# Reshaping a minibinder for a pterin dehydratase

Our target was 4a-hydroxytetrahydrobiopterin dehydratase from a Porticoccaceae bacterium.

Target sequence: MNNILNKRVSHDKNDKILLHKSELKQYFSNLPDWQIRTIDKKNTLYKSYKLNSFSHAIQFAEKINVIANKNDHHPRLIINWGKLEIYWWSHDMGGINMNDVIMAHNTDTLFKSM

Starting binder: EEEEEEEEIEELLEEIKKKKEFDVYVFVEGGTYEVVIEIDRDGKEKEFTFRSKDPLKALLKLARAVLRVLESQ

Co-folded model of the target and the binder:
């Protein structure tokens, strides 16, 4: 199932199955420049977005926070001059599940709409 | 009004930069922003932090506070 566009975040326990790196590969064509990075031995989806200023990075973070609140699923953001770094992972599951893939795609969509 | 806040933030950060090297970080979890200004001194780092749901106002307040501390030294 490679079409992320029609998928929505689900908090059903049965939809929160951790994905191995090999299972994640099928989604990377729809997640350009996303990487797998480890935080405290947990896999996360990571991307760095380049922005024109610190203020634009804050504006992007505010928009991300809106969709995070809407979906009750929140990333880690690190904002610096001219960039925003984002990590999606499911803290309760200790890794990457389909919700993280969906939110990564939604983040890309949000960035393009800016 | 946001444009004015952004301009004031830039001015304050430039004034801080004249006094010390620094980094700015914003961490976001659960809809709350933790804004951090970290001053890099010889062999010592000092961290100023403020948590808020409004990151631009938080950064503005924090930059003002940091500059006041640096000017009082």
């Amino acid at each position: 199932m490679n079409n992320i566009l029609n998928k929505r975040v689900s908090h059903d326990k049965n939809d929160k199955i951790l994905l191995h790196k090999s299972e994640l590969k099928q989604y990377f064509s729809n997640l350009p420049d996303w990487q797998i990075r480890t935080i405290d031995k947990k896999n996360t989806l990571y991307k760095s977005y380049k922005l024109n200023s610190f203020s634009h990075a804050i504006q992007f973070a505010e928009k991300i926070n809106v969709i995070a609140n809407k979906n009750d699923h929140h990333p880690r953001l690190i904002i610096n001059w001219g960039k925003l770094e984002i990590y999606w992972w499911s803290h309760d599951m200790g890794g990457i599940n389909m919700n993280d893939v969906i939110m990564a795609h939604n983040t890309d969509t949000l960035f393009k709409s800016m | 009004e946001e444009e004015e806040e952004e301009e004031e933030i830039e001015e304050l950060l430039e004034e801080i930069k004249k006094k010390k090297e620094f980094d700015v970080y914003v961490f976001v979890e659960g809809g709350t922003y933790e804004v951090v200004i970290e001053i890099d001194r010889d062999g010592k780092e000092k961290e100023f932090t403020f948590r808020s749901k409004d990151p631009l106002k938080a950064l503005l307040k924090l930059a003002r506070a940091v500059l006041r501390v640096l000017e009082s030294q």

Nobody measured binding here; every structure and outcome you will see is a computed prediction.

## P55E

We began with P55E, and predicted affinity decreased. The binder's Pro55, in its second helix, had rested against the target's Ile58 and Glu62. With glutamate there, the binder could not be placed reliably. Perhaps trading a compact nonpolar ring for an acid suited neither the greasy isoleucine nor the negative Glu62.

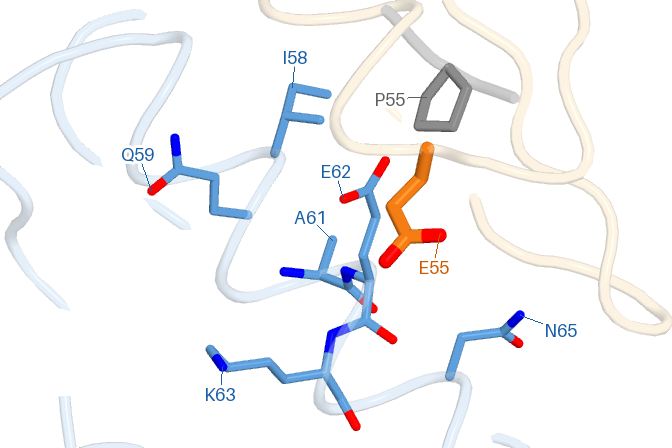
P55E laid onto the earlier design's pose near target Ile58, Glu62 and Asn65, with the old side chain gray, the new one orange and target residues blue. Dashes in these pictures mark polar contacts in a single prediction; the description keeps to bonds found in a majority of the models.

## G30S

G30S left predicted affinity essentially unchanged. The binder's Gly30 sat in a loop without lasting target contact, and the serine mutant's pose was uncertain. We kept the starting sequence.

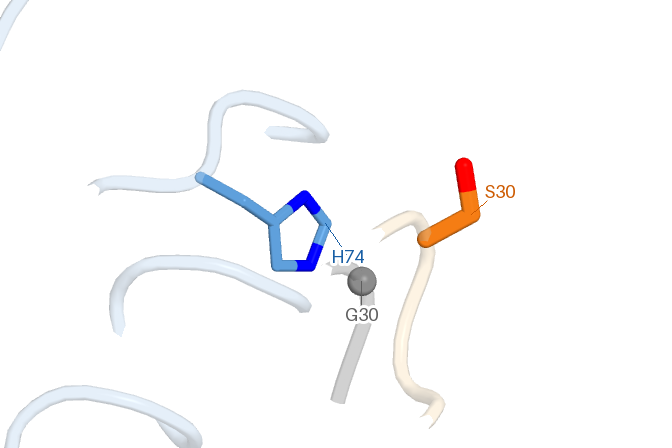
G30S beside target His74.

## F22V+L56K

With F22V+L56K, predicted affinity increased. In the binder's first strand, Phe22 had made no consistent contact, while Val22 grazed the target's Trp81. In the second helix, Leu56 had leaned on target Ile58, whereas Lys56 just reached the oppositely charged Glu62.

Now look along that strand. Binder Val24 settled against Trp81, which binder Glu10 left, and binder Val28 gained a backbone hydrogen bond with target Leu77. Better strand pairing may explain the gain, though we cannot credit either swap alone. This became the working design.

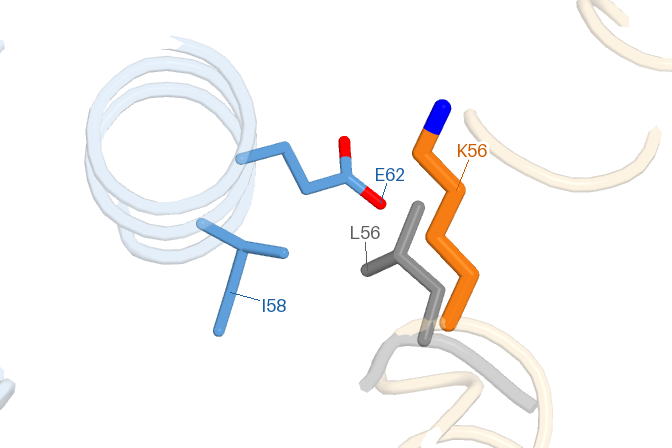
L56K with target Ile58 and Glu62.

## V28F

Predicted affinity decreased with V28F. The binder's Val28 had met target Leu77 through both backbone bonding and packing, and the phenylalanine mutant had no dependable pose. Valine is well suited to strands, and the larger ring may have been awkward here. We kept valine.

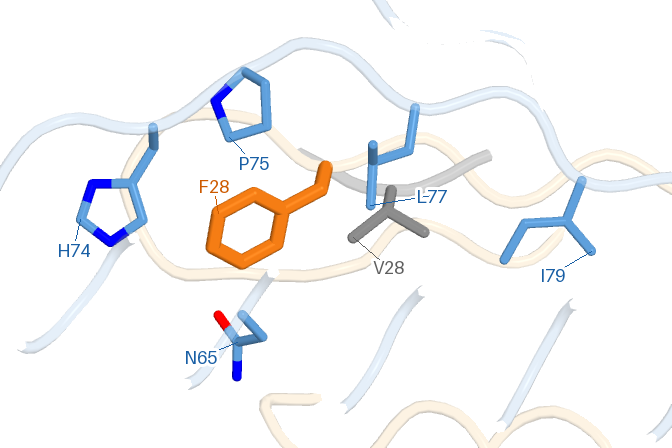
V28F among target Asn65, His74, Pro75, Leu77 and Ile79.

## E6L+F27Y+K56R

The combination E6L+F27Y+K56R increased predicted affinity. In the binder's first helix, Glu6 had hydrogen-bonded to target Gln59; leucine instead lay against Ser55 and Gln59. Binder Tyr27 covered target Ile78, just as phenylalanine had. And where Lys56 had only brushed target Glu62, arginine packed against it and formed a salt bridge.

Arginine's long reach and broad charged tip make an attractive explanation, but the swaps came together. All three entered the working design.

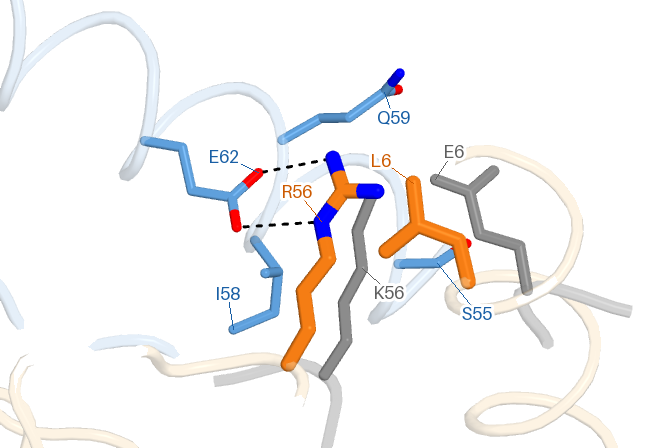
E6L and K56R facing target Ser55, Ile58, Gln59 and Glu62.

## V28A

V28A brought a decrease in predicted affinity. Alanine gave up valine's packing and backbone bond with target Leu77, and only skimmed His74 and Pro75. Binder Val24 also lost target Trp81, and binder Val26 lost Phe54 and Ile58. Binder Leu6 and Tyr33 picked up target Ile58 and Asn65, respectively, apparently without making up the difference. So a small side chain seemed to loosen the strand well beyond its own position.

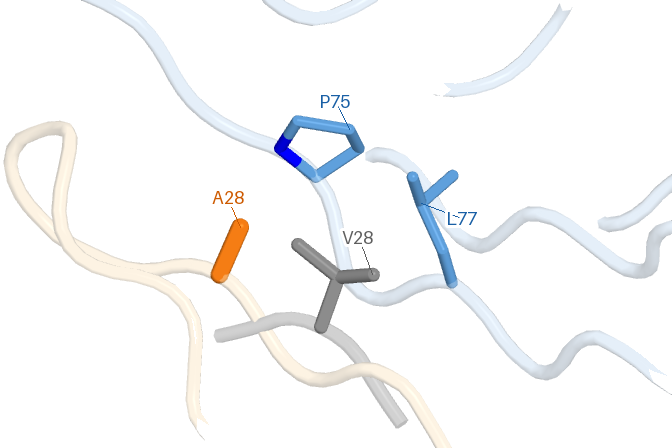
V28A near target Pro75 and Leu77.

## L13W+Y27F+V28I

For L13W+Y27F+V28I, predicted affinity decreased sharply. Leu13, in the binder's first helix, had nestled against target Phe54 and Trp81, while binder Tyr27 and Val28 had held target Ile78 and Leu77. The mutant gave no trustworthy pose. Tryptophan might have crowded the aromatic patch, but we cannot separate that from the strand swaps.

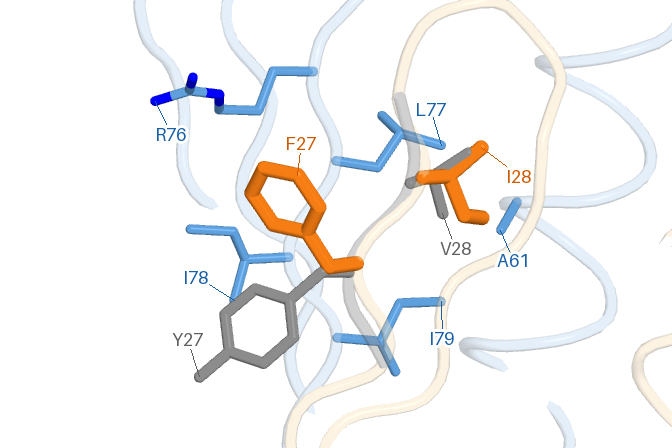
V28I and Y27F with target Ala61 and Arg76 through Ile79.

## L6F+Y27N+L59G

L6F+Y27N+L59G produced a large decrease in predicted affinity. Think about what the original binder residues had covered: Leu6 lay on target Ser55 and Gln59, Tyr27 on Ile78, and Leu59, in the second helix, on Phe54 and Ile58. After the swaps, the binder's placement was unresolved. Asparagine offers little nonpolar surface, and glycine removes a side chain while tending to destabilize helices. Either could have hurt, as could the bulkier phenylalanine.

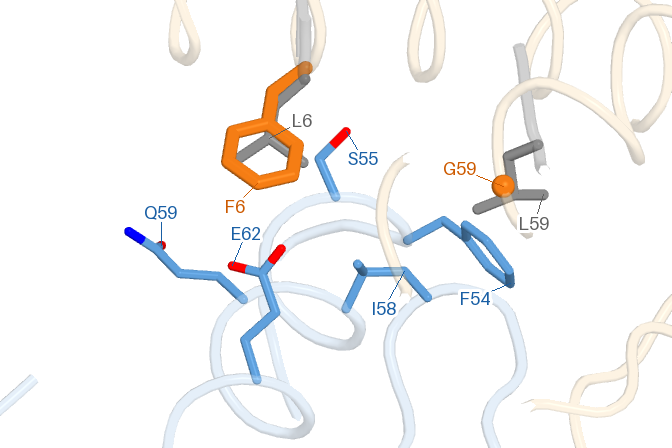
L6F and L59G near target Phe54, Ser55, Ile58, Gln59 and Glu62.

## V28L+T32I+R56Q

Predicted affinity also decreased with V28L+T32I+R56Q. Binder Leu28 preserved valine's contacts with target Leu77 and reached Asn65. Position 32, in the binder's second strand, stayed off the target either way. Binder Gln56 touched target Ile58 and Glu62, but replaced arginine's salt bridge with a hydrogen bond.

Meanwhile, binder Glu2 and Asp54 came close to the like-charged Glu62, and the contact with target Ile58 was lost by Pro55 and gained by Leu6. A less favorable charge balance is a plausible explanation, though untested in isolation.

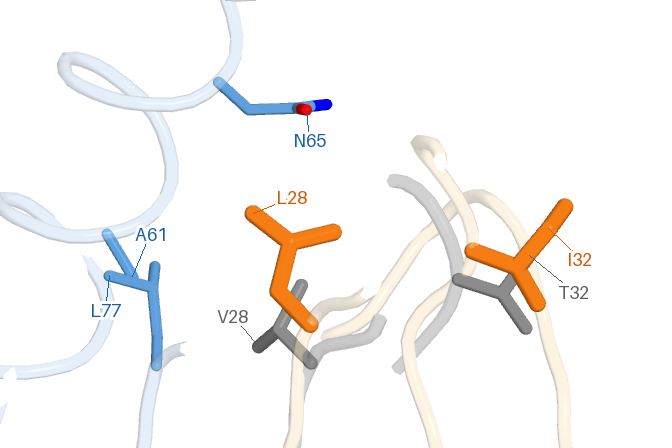
V28L and T32I with target Ala61, Asn65 and Leu77.

## P55K

Under P55K, predicted affinity decreased steeply. The binder's proline had fitted against target Ile58 and Glu62, and lysine left no convincing pose. You might have expected a positive charge to suit Glu62. Yet both charges had now fared worse here, suggesting that proline's compact shape or rigid backbone was what mattered.

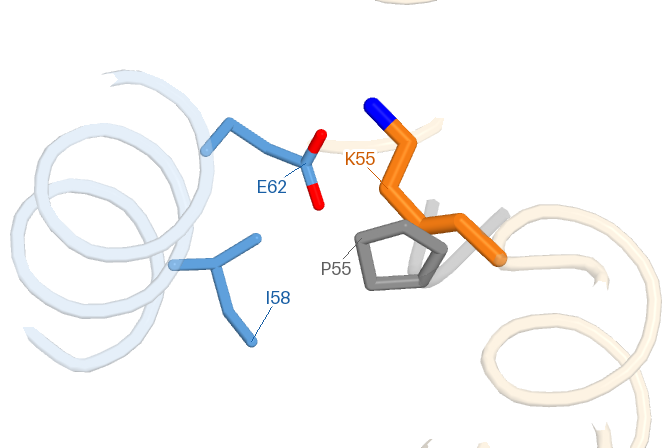
P55K beside target Ile58 and Glu62.

## E10D

E10D increased predicted affinity. In the binder's first helix, Glu10 had been hydrogen-bonding to both the side chain and backbone of target Ser55, and aspartate did the same, so the contacts do not explain the gain. The shorter side chain may have sacrificed less flexibility to make those bonds. Asp10 joined the working design.

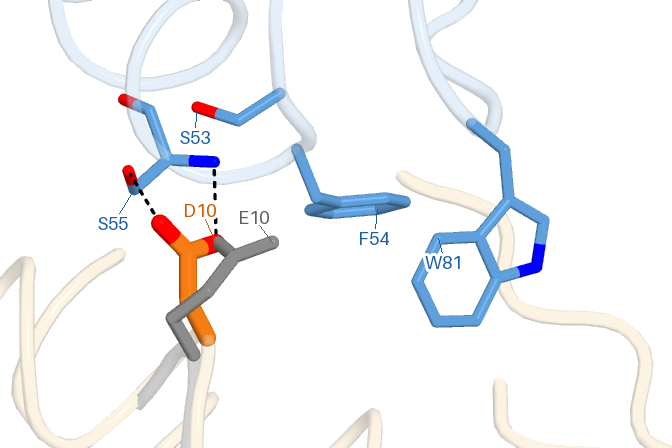
E10D with target Ser53, Phe54, Ser55 and Trp81.

## Y27I+V28F

With Y27I+V28F, predicted affinity held about steady. Binder Ile27 gave up tyrosine's contact with target Ile78 and only grazed Arg76 and Leu77. Binder Phe28 retained the packing and backbone bond with Leu77 and added Asn65, while binder Tyr25 slipped off target Asn80. With no clear gain, we kept the working design.

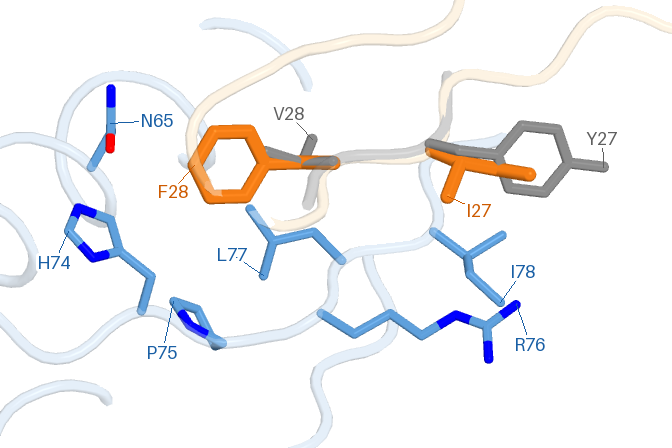
V28F and Y27I near target Asn65 and His74 through Ile78.

## V28F on the Asp10 background

V28F by itself decreased predicted affinity. This time the binder's phenylalanine had a defined pose, keeping valine's interactions with target Leu77 and also touching Asn65. Nothing in those contacts accounts for the loss. Since the same swap had been tolerated beside Ile27, its cost apparently depended on its neighbor.

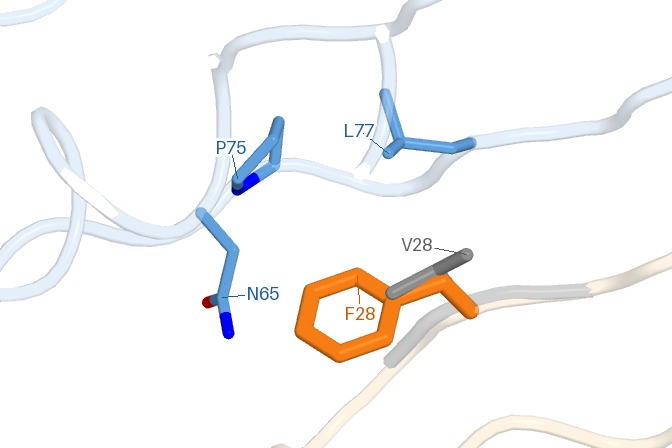
V28F with target Asn65, Pro75 and Leu77.

## A58L

A58L gave an increase in predicted affinity. Here is the curious part: neither alanine nor leucine at this site in the binder's second helix made steady target contact. Elsewhere, hydrogen bonds appeared from binder Asp10 to target Ser53, from binder Asp23 to target Asn80, and from binder Tyr33 to target Asn65, while binder Leu59 left target Phe54. Leucine may have adjusted the binder's own packing and so repositioned its binding face. We carried it forward.

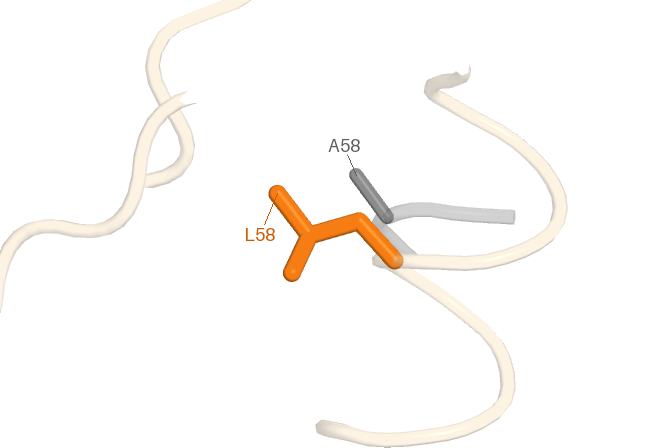
A58L, with no target residue close enough to be drawn.

## D23E+V28F+R56K

Predicted affinity decreased substantially with D23E+V28F+R56K. In the binder's first strand, Asp23 had hydrogen-bonded to target Asn80, but the longer glutamate merely brushed Trp81. Binder Phe28 kept Leu77 and added target Asn65 and His74, and Lys56 preserved the salt bridge with target Glu62.

Elsewhere, binder Val24 lost its backbone hydrogen bond to Asn80, and binder Tyr33 its bond to Asn65. Binder Glu2 approached Glu62, and Leu59 regained target Phe54. The lost hydrogen bonds may have mattered, but no single swap can take the blame.

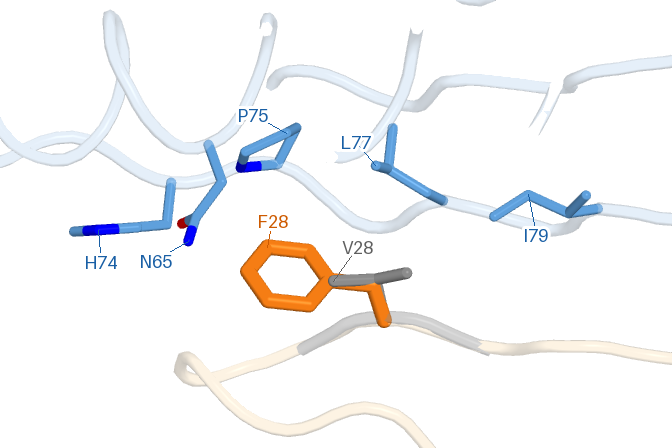
V28F surrounded by target Asn65, His74, Pro75, Leu77 and Ile79.

## V24P+Y27I

V24P+Y27I caused a large decrease in predicted affinity. Binder Val24 had packed against target Phe54 and Trp81 and hydrogen-bonded through its backbone to Asn80; proline hardly reached Phe54 or Asn80. Binder Ile27 abandoned target Ile78 for a glancing contact with Leu77. Binder Lys17 lost Trp81, and Asp23 and Tyr25 lost Asn80, although Leu59 regained Phe54. Proline lacks a backbone NH and fits strands poorly, so it may have disrupted the pairing, with Ile27 possibly contributing.

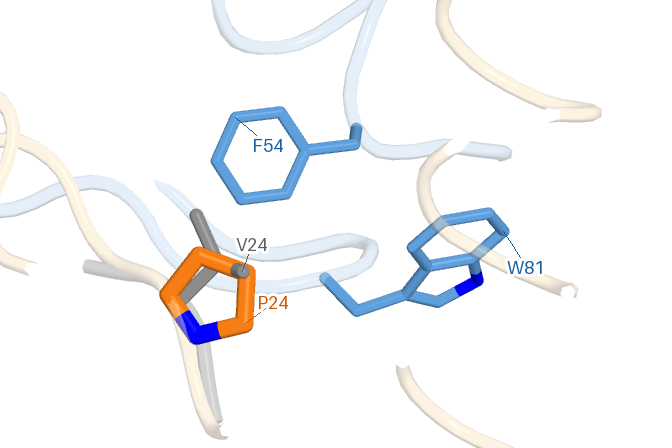
V24P against target Phe54 and Trp81.

## Where we ended up

The best design was the A58L mutant, which differed from the start by E6L+E10D+F22V+F27Y+L56R+A58L. Its predicted affinity was far higher than the starting binder's, and its interface was modelled with confidence.

Final binder: EEEEELEEIDELLEEIKKKKEVDVYVYVEGGTYEVVIEIDRDGKEKEFTFRSKDPRKLLLKLARAVLRVLESQ

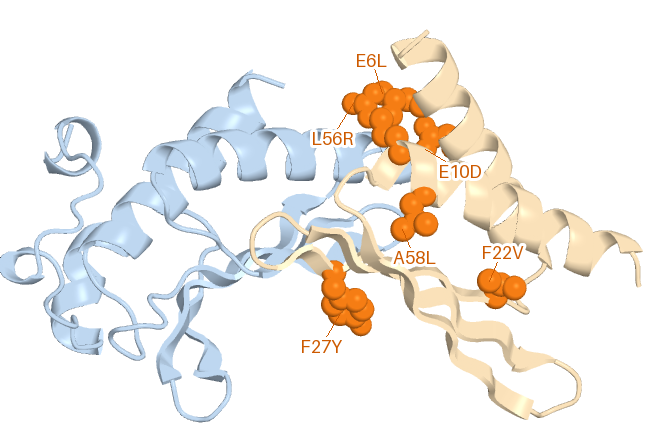
The whole final complex, with the target pale blue, the binder pale orange and side chains that differ from the start as orange spheres.

So what did this target want? Above all, the predictions favored a binder strand running along the target's own, with backbone hydrogen bonds from Val24 to target Asn80, Val26 to Ile79, and Val28 to Leu77. Along that strand, the best design placed aromatic Tyr27 on target Ile78 and Tyr25 on Asn80, with Asp23 bonding to Asn80 and Glu29 forming a salt bridge with Arg76.

They also favored modest nonpolar side chains over the target's Phe54, Ile58 and Trp81, supplied by binder Leu13, Val24, Val26, Pro55 and Leu59. Around the rim, they favored a short acid at binder position 10 for target Ser53 and Ser55, and leucine at 58, away from the interface. Arg56 against target Glu62 and Leu6 against Ser55 and Gln59 belonged to a favorable combination.

The predictions argued against charge at binder position 55, and against alanine or, in most settings, bulkier residues at 28. More tentatively, since these came only in combinations, they disfavored tryptophan at 13, proline at 24, glycine at 59, and binder acids crowding the target's Glu62.